# Mutating a helical minibinder against a cysteine-rich CPXCG protein

The target is a cysteine-rich CPXCG protein, or possibly one domain of it.

Target sequence: MLSLEEHQGTCPYCGEPITVLLDLSQGTHSYVEDCQVCCRPISISVTEEEDGSLSVSLHDENSTF

Starting binder, 89 residues: SALLIRHFNRIVGYRFAHIDALPESEARTRLRRRLSRMAAETMAAVLAEPSASGGLQIVRQLDRRFRLEIMAQVEREREKARRALGLNQ

Backbone model:
């Protein structure tokens, strides 16, 4: 059973298009994956919406002011 | 799974590119060899892992190890090369 899905995103640090691999079996969750290009740690948030769809956002760990 | 292996190989390729951008040196050769060993160990662990989630966690550990163990040395070698050439970056 496949629980993994590729997601195309943009690195918040270097701006390069990147591919991250999501684990769909966990519902709403977050984790860190290093950018495949610049190696900086990207915070990835996966949120399960009310209609059952998933929302994915990529943000840097230092986005707070 | 085929998705996980493709993702892993893509990551490893970018990591080698960081090392291969360094001038030829003994340090570059050692870093390349170390990454090759880490990648081989990680692939073996991924192939032995029965779950897709567990395999993904193993691949993510490689990324973290590369950043913490190798990328710092790559940046140090880049700085040494910059100083030797007098380049301003």
């Amino acid at each position: 059973m496949l629980s993994l899905e590729e997601h195309q995103g943009t690195c918040p640090y270097c701006g390069e298009p990147i591919t991250v691999l999501l684990d769909l079996s966990q519902g709403t969750h977050s984790y860190v994956e290093d950018c495949q290009v610049c190696c900086r740690p990207i915070s990835i948030s996966v949120t399960e919406e009310e209609d059952g769809s998933l929302s994915v956002s990529l943000h840097d760990e230092n986005s707070t002011f | 799974s085929a998705l996980l292996i493709r993702h892993f190989n893509r990551i490893v390729g970018y990591r080698f590119a960081h090392i291969d951008a360094l001038p030829e040196s003994e340090a570059r050769t050692r870093l390349r060899r170390r990454l090759s060993r880490m990648a081989a160990e990680t692939m073996a662990a991924v192939l032995a892992e029965p779950s897709a989630s567990g395999g993904l966690q193993i691949v993510r550990q490689l990324d973290r190890r590369f950043r913490l163990e190798i990328m710092a040395q790559v940046e140090r070698e880049r700085e040494k090369a910059r100083r030797a050439l007098g380049l301003n970056q």

The site lies mostly on the target's strands. It combines hydrophobic side chains (Leu4, Val20, Leu21, Tyr31) with acidic ones (Glu6, Asp23, Glu33, Asp34), and extends to a loop carrying Gln36 and Val37. The starting binder meets it with helices 1 and 3.

Every verdict on binding comes from a predicted interface, and the structures too are computed rather than measured. Each trial mutates the current lead, the best design so far, and is compared with it.

## Trial 1: His7 to Tyr and His18 to Arg

With His7 to Tyr and His18 to Arg, both in helix 1, the modelled interface deteriorates. In the starting binder, His7 rests on target Val20 and Leu21 and hydrogen-bonds to Glu33, while binder His18 bonds to the backbone of target Val37. The mutant cannot be placed reliably, and neither mutation can be blamed alone.

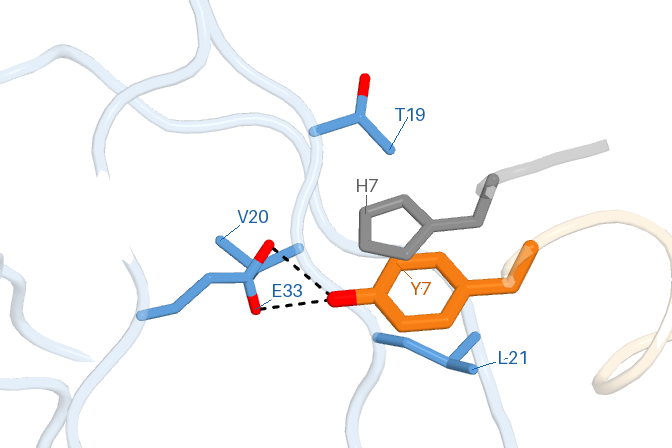
Binder His7 (gray) to Tyr (orange), with target Thr19, Val20, Leu21 and Glu33 in blue. Dashes in these pictures mark polar contacts in a single prediction; only those that persist from model to model count as bonds in the text.

## Trial 2: His7 to Leu and Leu56 to Lys

Combining His7 to Leu with Leu56 to Lys in helix 3 makes the design far less likely to bind, by the model. Both original residues touch target Leu21. No dependable bound arrangement emerges, perhaps because leucine cannot hydrogen-bond to target Glu33 and lysine brings charge to a hydrophobic contact.

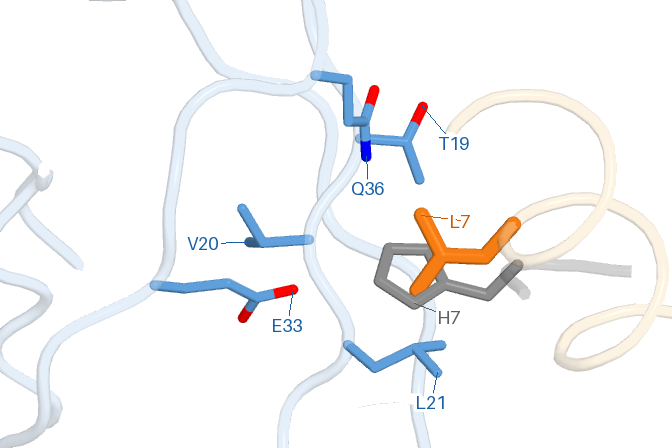
Binder His7 to Leu, beside target Val20, Leu21 and Glu33.

## Trial 3: Leu56 to Tyr and Asp63 to Leu

Helix 3 receives Leu56 to Tyr and Asp63 to Leu, and the modelled interface improves greatly. Binder Leu56 touches only target Leu21, whereas tyrosine spreads across target Leu4, Leu21, Asp23, Tyr31 and Glu33, hydrogen-bonding to Glu33 and the Leu21 backbone. Binder Leu63 lies against target Glu33 and Asp34, removing a negative charge that probably repels Glu33.

Binder Arg60 gives up its hydrogen bonds and its salt bridge to target Glu33, apparently an affordable loss. This trial cannot divide the credit, and both mutations enter the current lead.

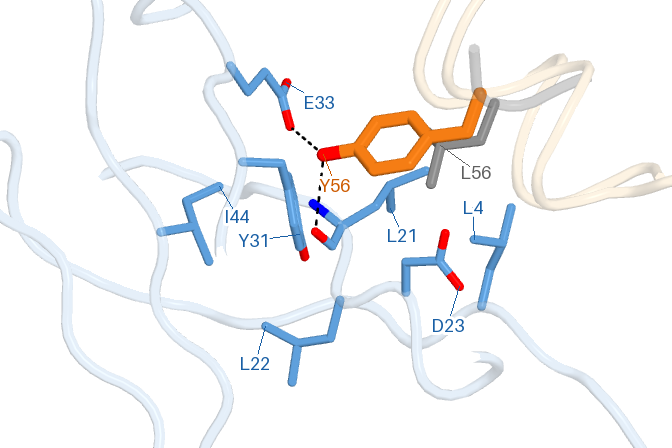
Binder Leu56 to Tyr, among target Leu4, Leu21, Asp23, Tyr31 and Glu33.

## Trial 4: Leu4 to Ile and Arg67 to Glu

After Leu4 to Ile in helix 1 and Arg67 to Glu in helix 3, the modelled interface deteriorates sharply. Binder Leu4 normally meets the target's own Leu4, and binder Arg67 forms a salt bridge with target Asp34. Reversing that charge plausibly causes repulsion, though the mutant's placement is uncertain and isoleucine may contribute.

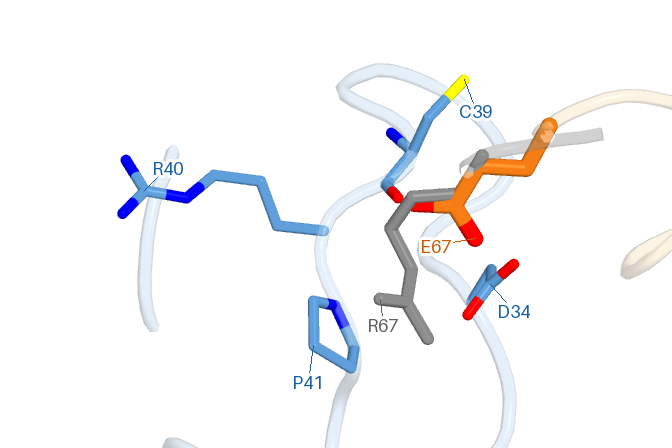
Binder Arg67 to Glu, near target Asp34, Cys39 and Pro41.

## Trial 5: His7 to Trp and Arg15 to Leu

The model rates a design with His7 to Trp and Arg15 to Leu, both in helix 1, much less likely to bind, and finds no convincing complex. Tryptophan may be too large for the space beside target Val20 and Leu21. Leucine cannot reproduce arginine's hydrogen bonds to the backbone of target Cys35 and Gln36.

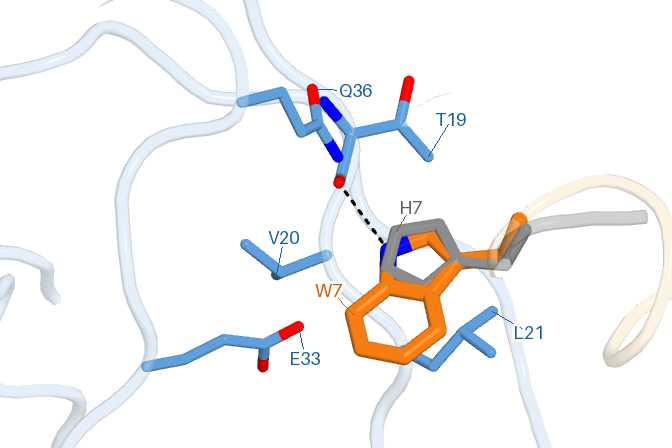
Binder His7 to Trp, beside target Val20, Leu21 and Glu33.

## Trial 6: Ile11 to Leu

Ile11 to Leu, in helix 1, improves the modelled interface. Isoleucine only grazes target Glu33 and Gln36, while leucine settles against Gln36, suggesting that branching farther from the backbone fits better. Binder Arg15 loses its bond to target Gln36, and binder His18 and Met71 lose contact with target Cys39. Leu11 joins the current lead.

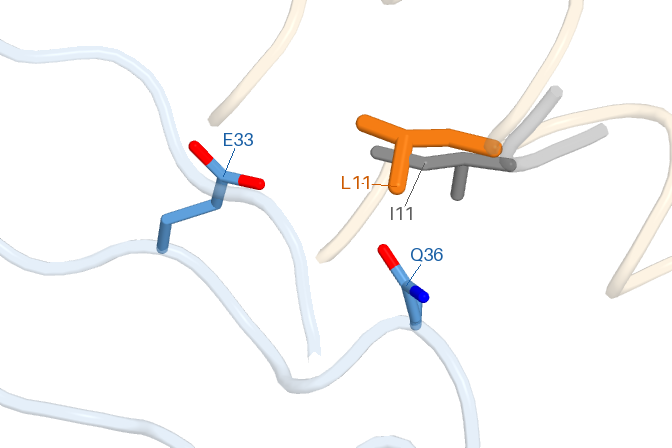
Binder Ile11 to Leu, with target Glu33 and Gln36.

## Trial 7: Tyr14 to Phe

Tyr14 to Phe, in helix 1, leaves the modelled interface about the same. Either ring lies against target Gln36 and Val37, so the hydroxyl seems dispensable. The current lead keeps tyrosine.

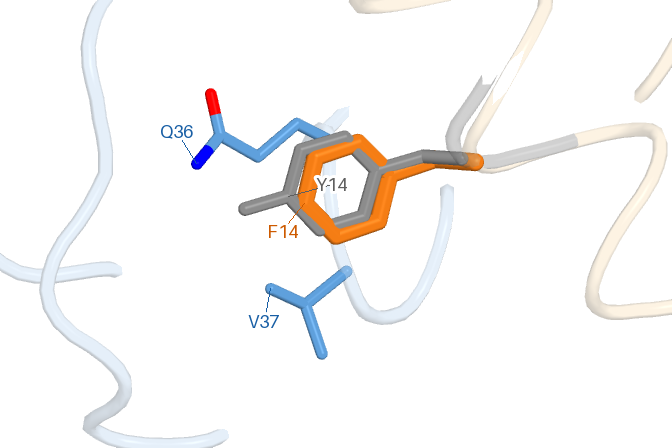
Binder Tyr14 to Phe, with target Gln36 and Val37.

## Trial 8: Ser36 to Arg

With Ser36 to Arg, in helix 2, the design is about as likely to bind, by the model. Neither side chain makes lasting contact with the target, and the mutation is not kept.

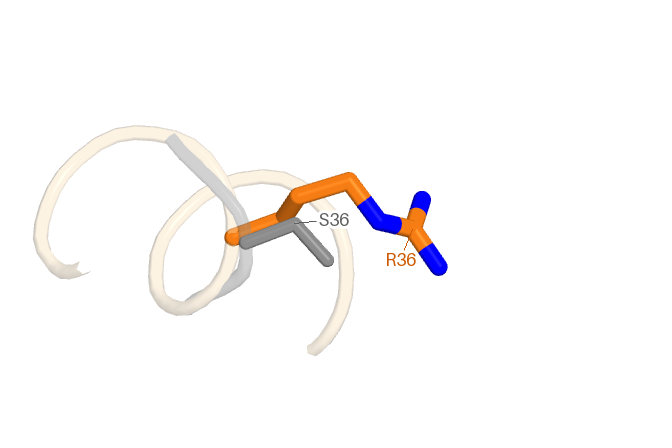
Binder Ser36 to Arg, with no target residue near enough to draw.

## Trial 9: Tyr14 to Phe and Phe16 to Tyr

Pairing Tyr14 to Phe with Phe16 to Tyr makes little difference to the modelled interface. Binder Phe14 still touches target Gln36, though no longer Val37, and position 16 of helix 1 does not engage the target in either form. The current lead stands.

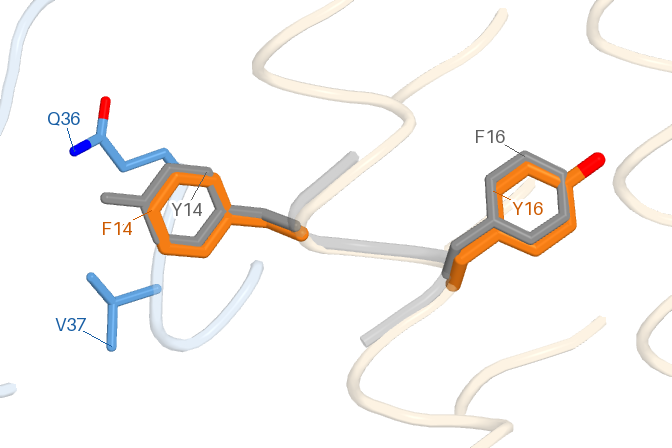
Binder Tyr14 to Phe and Phe16 to Tyr, with target Gln36 and Val37.

## Trial 10: Arg10 to Glu and Leu63 to Gln

Arg10 to Glu in helix 1, together with Leu63 to Gln, makes binding less likely, by the model. Binder position 10 loses its salt bridge to target Glu6 and its contact with Thr19. Binder Gln63 adds hydrogen bonds to target Glu33 and the Asp34 backbone, while binder Leu11 slips off target Gln36. New hydrogen bonds evidently do not guarantee a net gain.

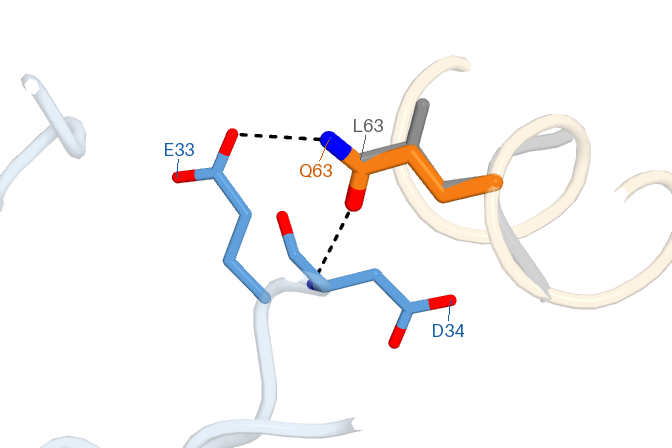
Binder Leu63 to Gln, with target Glu33 and Asp34.

## Trial 11: Arg15 to Trp and Ser53 to Arg

Under Arg15 to Trp and Ser53 to Arg, the modelled interface deteriorates severely. In the current lead, Arg15 bonds to the backbone of target Cys35, and Ser53, on helix 3, bonds to target Asp23 and Gln26. Bulky replacements may disrupt both sites, although the mutant's position is too uncertain to show how.

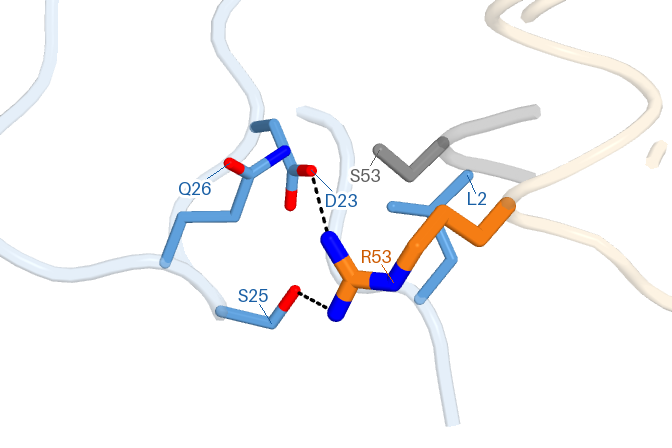
Binder Ser53 to Arg, near target Asp23, Ser25 and Gln26.

## Trial 12: Leu63 to Asn

Leu63 to Asn alone leaves the design far less likely to bind, by the model. Asparagine retains contact with target Asp34 but loses Glu33. Leucine's advantage probably lies in covering the nonpolar stems of both acidic side chains.

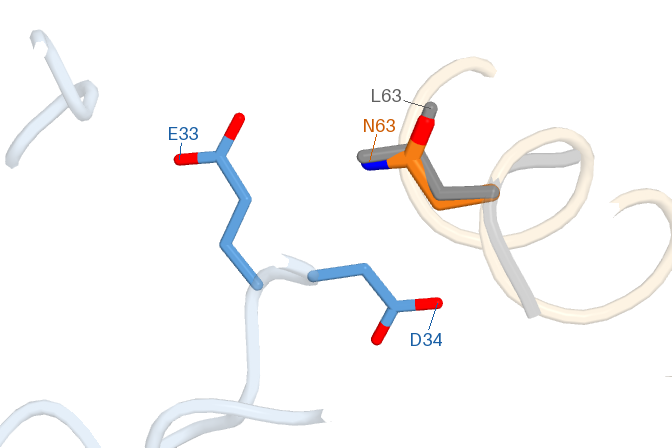
Binder Leu63 to Asn, with target Glu33 and Asp34.

## Trial 13: Tyr56 to Leu

When Tyr56 to Leu restores the starting residue, the modelled interface deteriorates greatly. Contact at this position shrinks to target Leu21 alone. Binder Arg60 regains its hydrogen bonds and salt bridge, yet these do not compensate. The reversion isolates tyrosine as a major contributor in its own right.

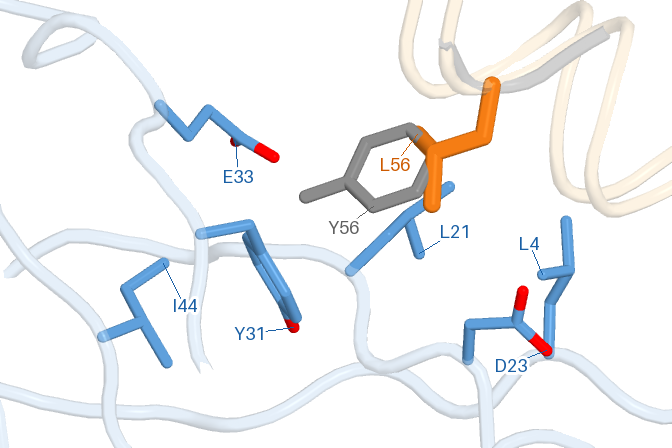
Binder Tyr56 to Leu, among target Leu4, Leu21, Asp23, Tyr31 and Glu33.

## Trial 14: Arg10 to Tyr and Arg15 to Asn

A design carrying Arg10 to Tyr and Arg15 to Asn is, by the model, much less likely to bind, and has no trustworthy placement. Tyrosine cannot form the salt bridge to target Glu6, and asparagine may be too short to reach target Cys35. Both mutations also remove positive charge facing an acidic target.

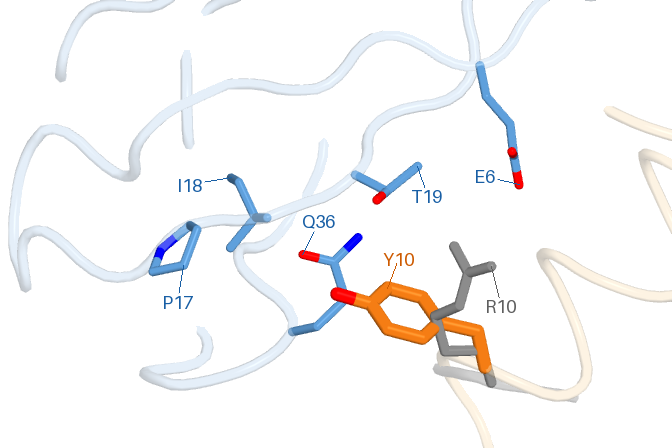
Binder Arg10 to Tyr, near target Glu6, Thr19 and Gln36.

## Trial 15: Leu4 to Ser and Ala52 to Leu

Leu4 to Ser with Ala52 to Leu causes a large deterioration in the modelled interface. The original residues converge on target Leu4 from helices 1 and 3. Serine may leave a gap and leucine may crowd the contact, but no reliable complex is available to confirm either idea.

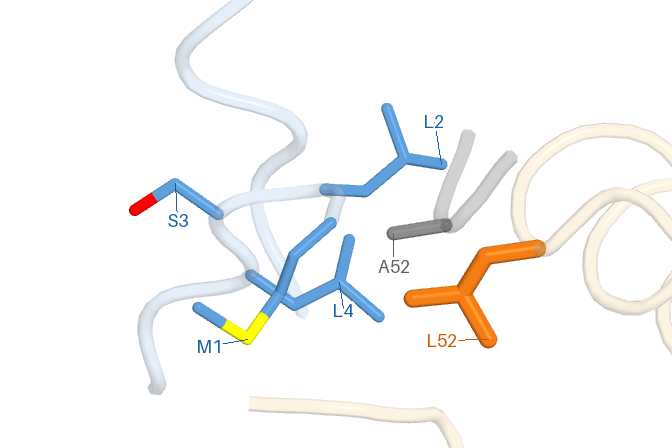
Binder Ala52 to Leu, near target Leu2, Ser3 and Leu4.

## Trial 16: Arg6 to His

After Arg6 to His, in helix 1, the modelled interface holds roughly steady. A salt bridge to target Glu6 disappears, perhaps cheaply because binder Arg10 also pairs with that glutamate. The current lead retains Arg6.

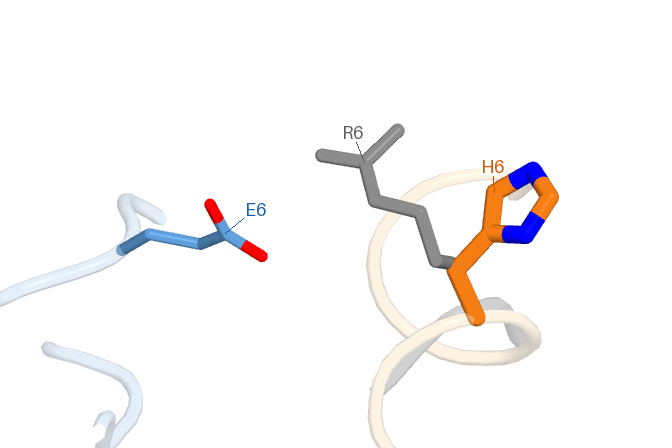
Binder Arg6 to His, with target Glu6.

## Trial 17: Leu4 to Phe

Leu4 to Phe makes binding far less likely, by the model. The ring still touches target Leu4, but binder Ala52 and Tyr56 lose that residue, and binder Ser53 loses its bond to target Asp23. The extra bulk appears to disturb a closely fitted cluster.

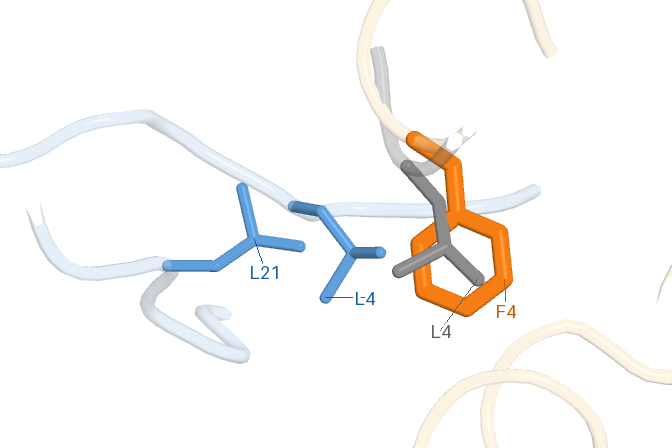
Binder Leu4 to Phe, with target Leu4 and Leu21.

## Trial 18: Ser53 to Leu and Arg67 to Trp

With Ser53 to Leu and Arg67 to Trp, the modelled interface deteriorates markedly, leaving no well-defined bound position. Leucine cannot supply serine's hydrogen bonds to target Asp23 and Gln26, nor tryptophan the salt bridge to target Asp34. Either loss, or both, could be responsible.

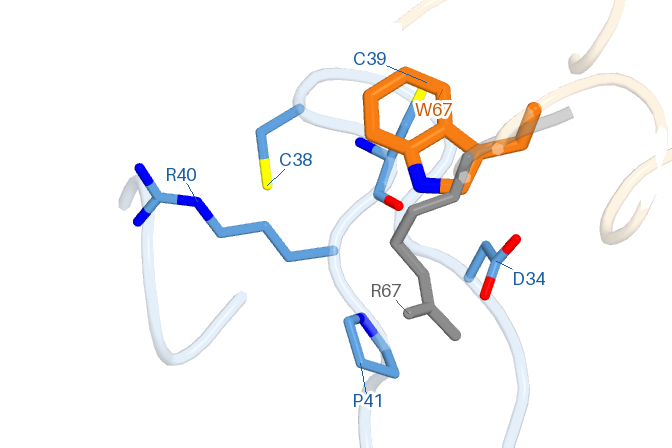
Binder Arg67 to Trp, near target Asp34, Cys39 and Pro41.

## The design with Ile11 to Leu, Leu56 to Tyr and Asp63 to Leu

The best design overall comes from trial 6. By the model, it is far more likely to bind than the starting binder, and its interface is predicted with confidence.

Final sequence: SALLIRHFNRLVGYRFAHIDALPESEARTRLRRRLSRMAAETMAAVLAEPSASGGYQIVRQLLRRFRLEIMAQVEREREKARRALGLNQ

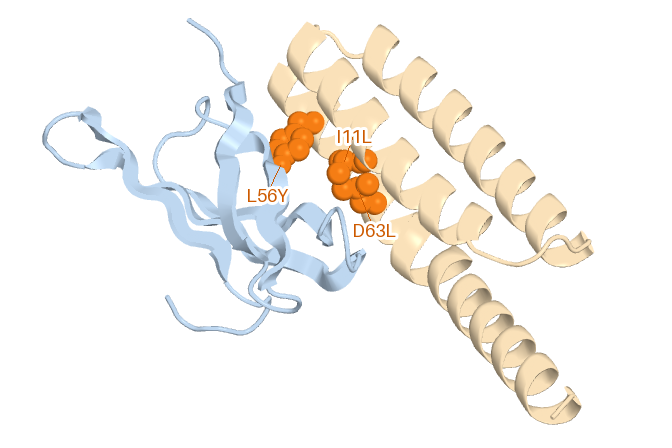
The final complex, with the target pale blue, the binder pale orange, and binder Leu11, Tyr56 and Leu63 as orange spheres.

## What the target wants

The predictions favor close packing, even over acidic residues. Single mutations support tyrosine at binder position 56, bridging target Leu21 and Glu33, and leucine at binder positions 63, 11 and 4. These leucines cover target Glu33 and Asp34, target Gln36, and target Leu4, respectively.

Paired mutations suggest, less firmly, keeping binder His7, small side chains at Ala52 and Ser53, the backbone-binding Arg15 and His18, and the positive Arg10 and Arg67 opposite target Glu6 and Asp34. Binder positions 6, 14, 16 and 36 tolerate the replacements tried.

The predictions argue against extra bulk at binder position 4, a short polar residue at 63 and loss of the tyrosine at 56. More tentatively, they disfavor acidic side chains facing the target's own acids.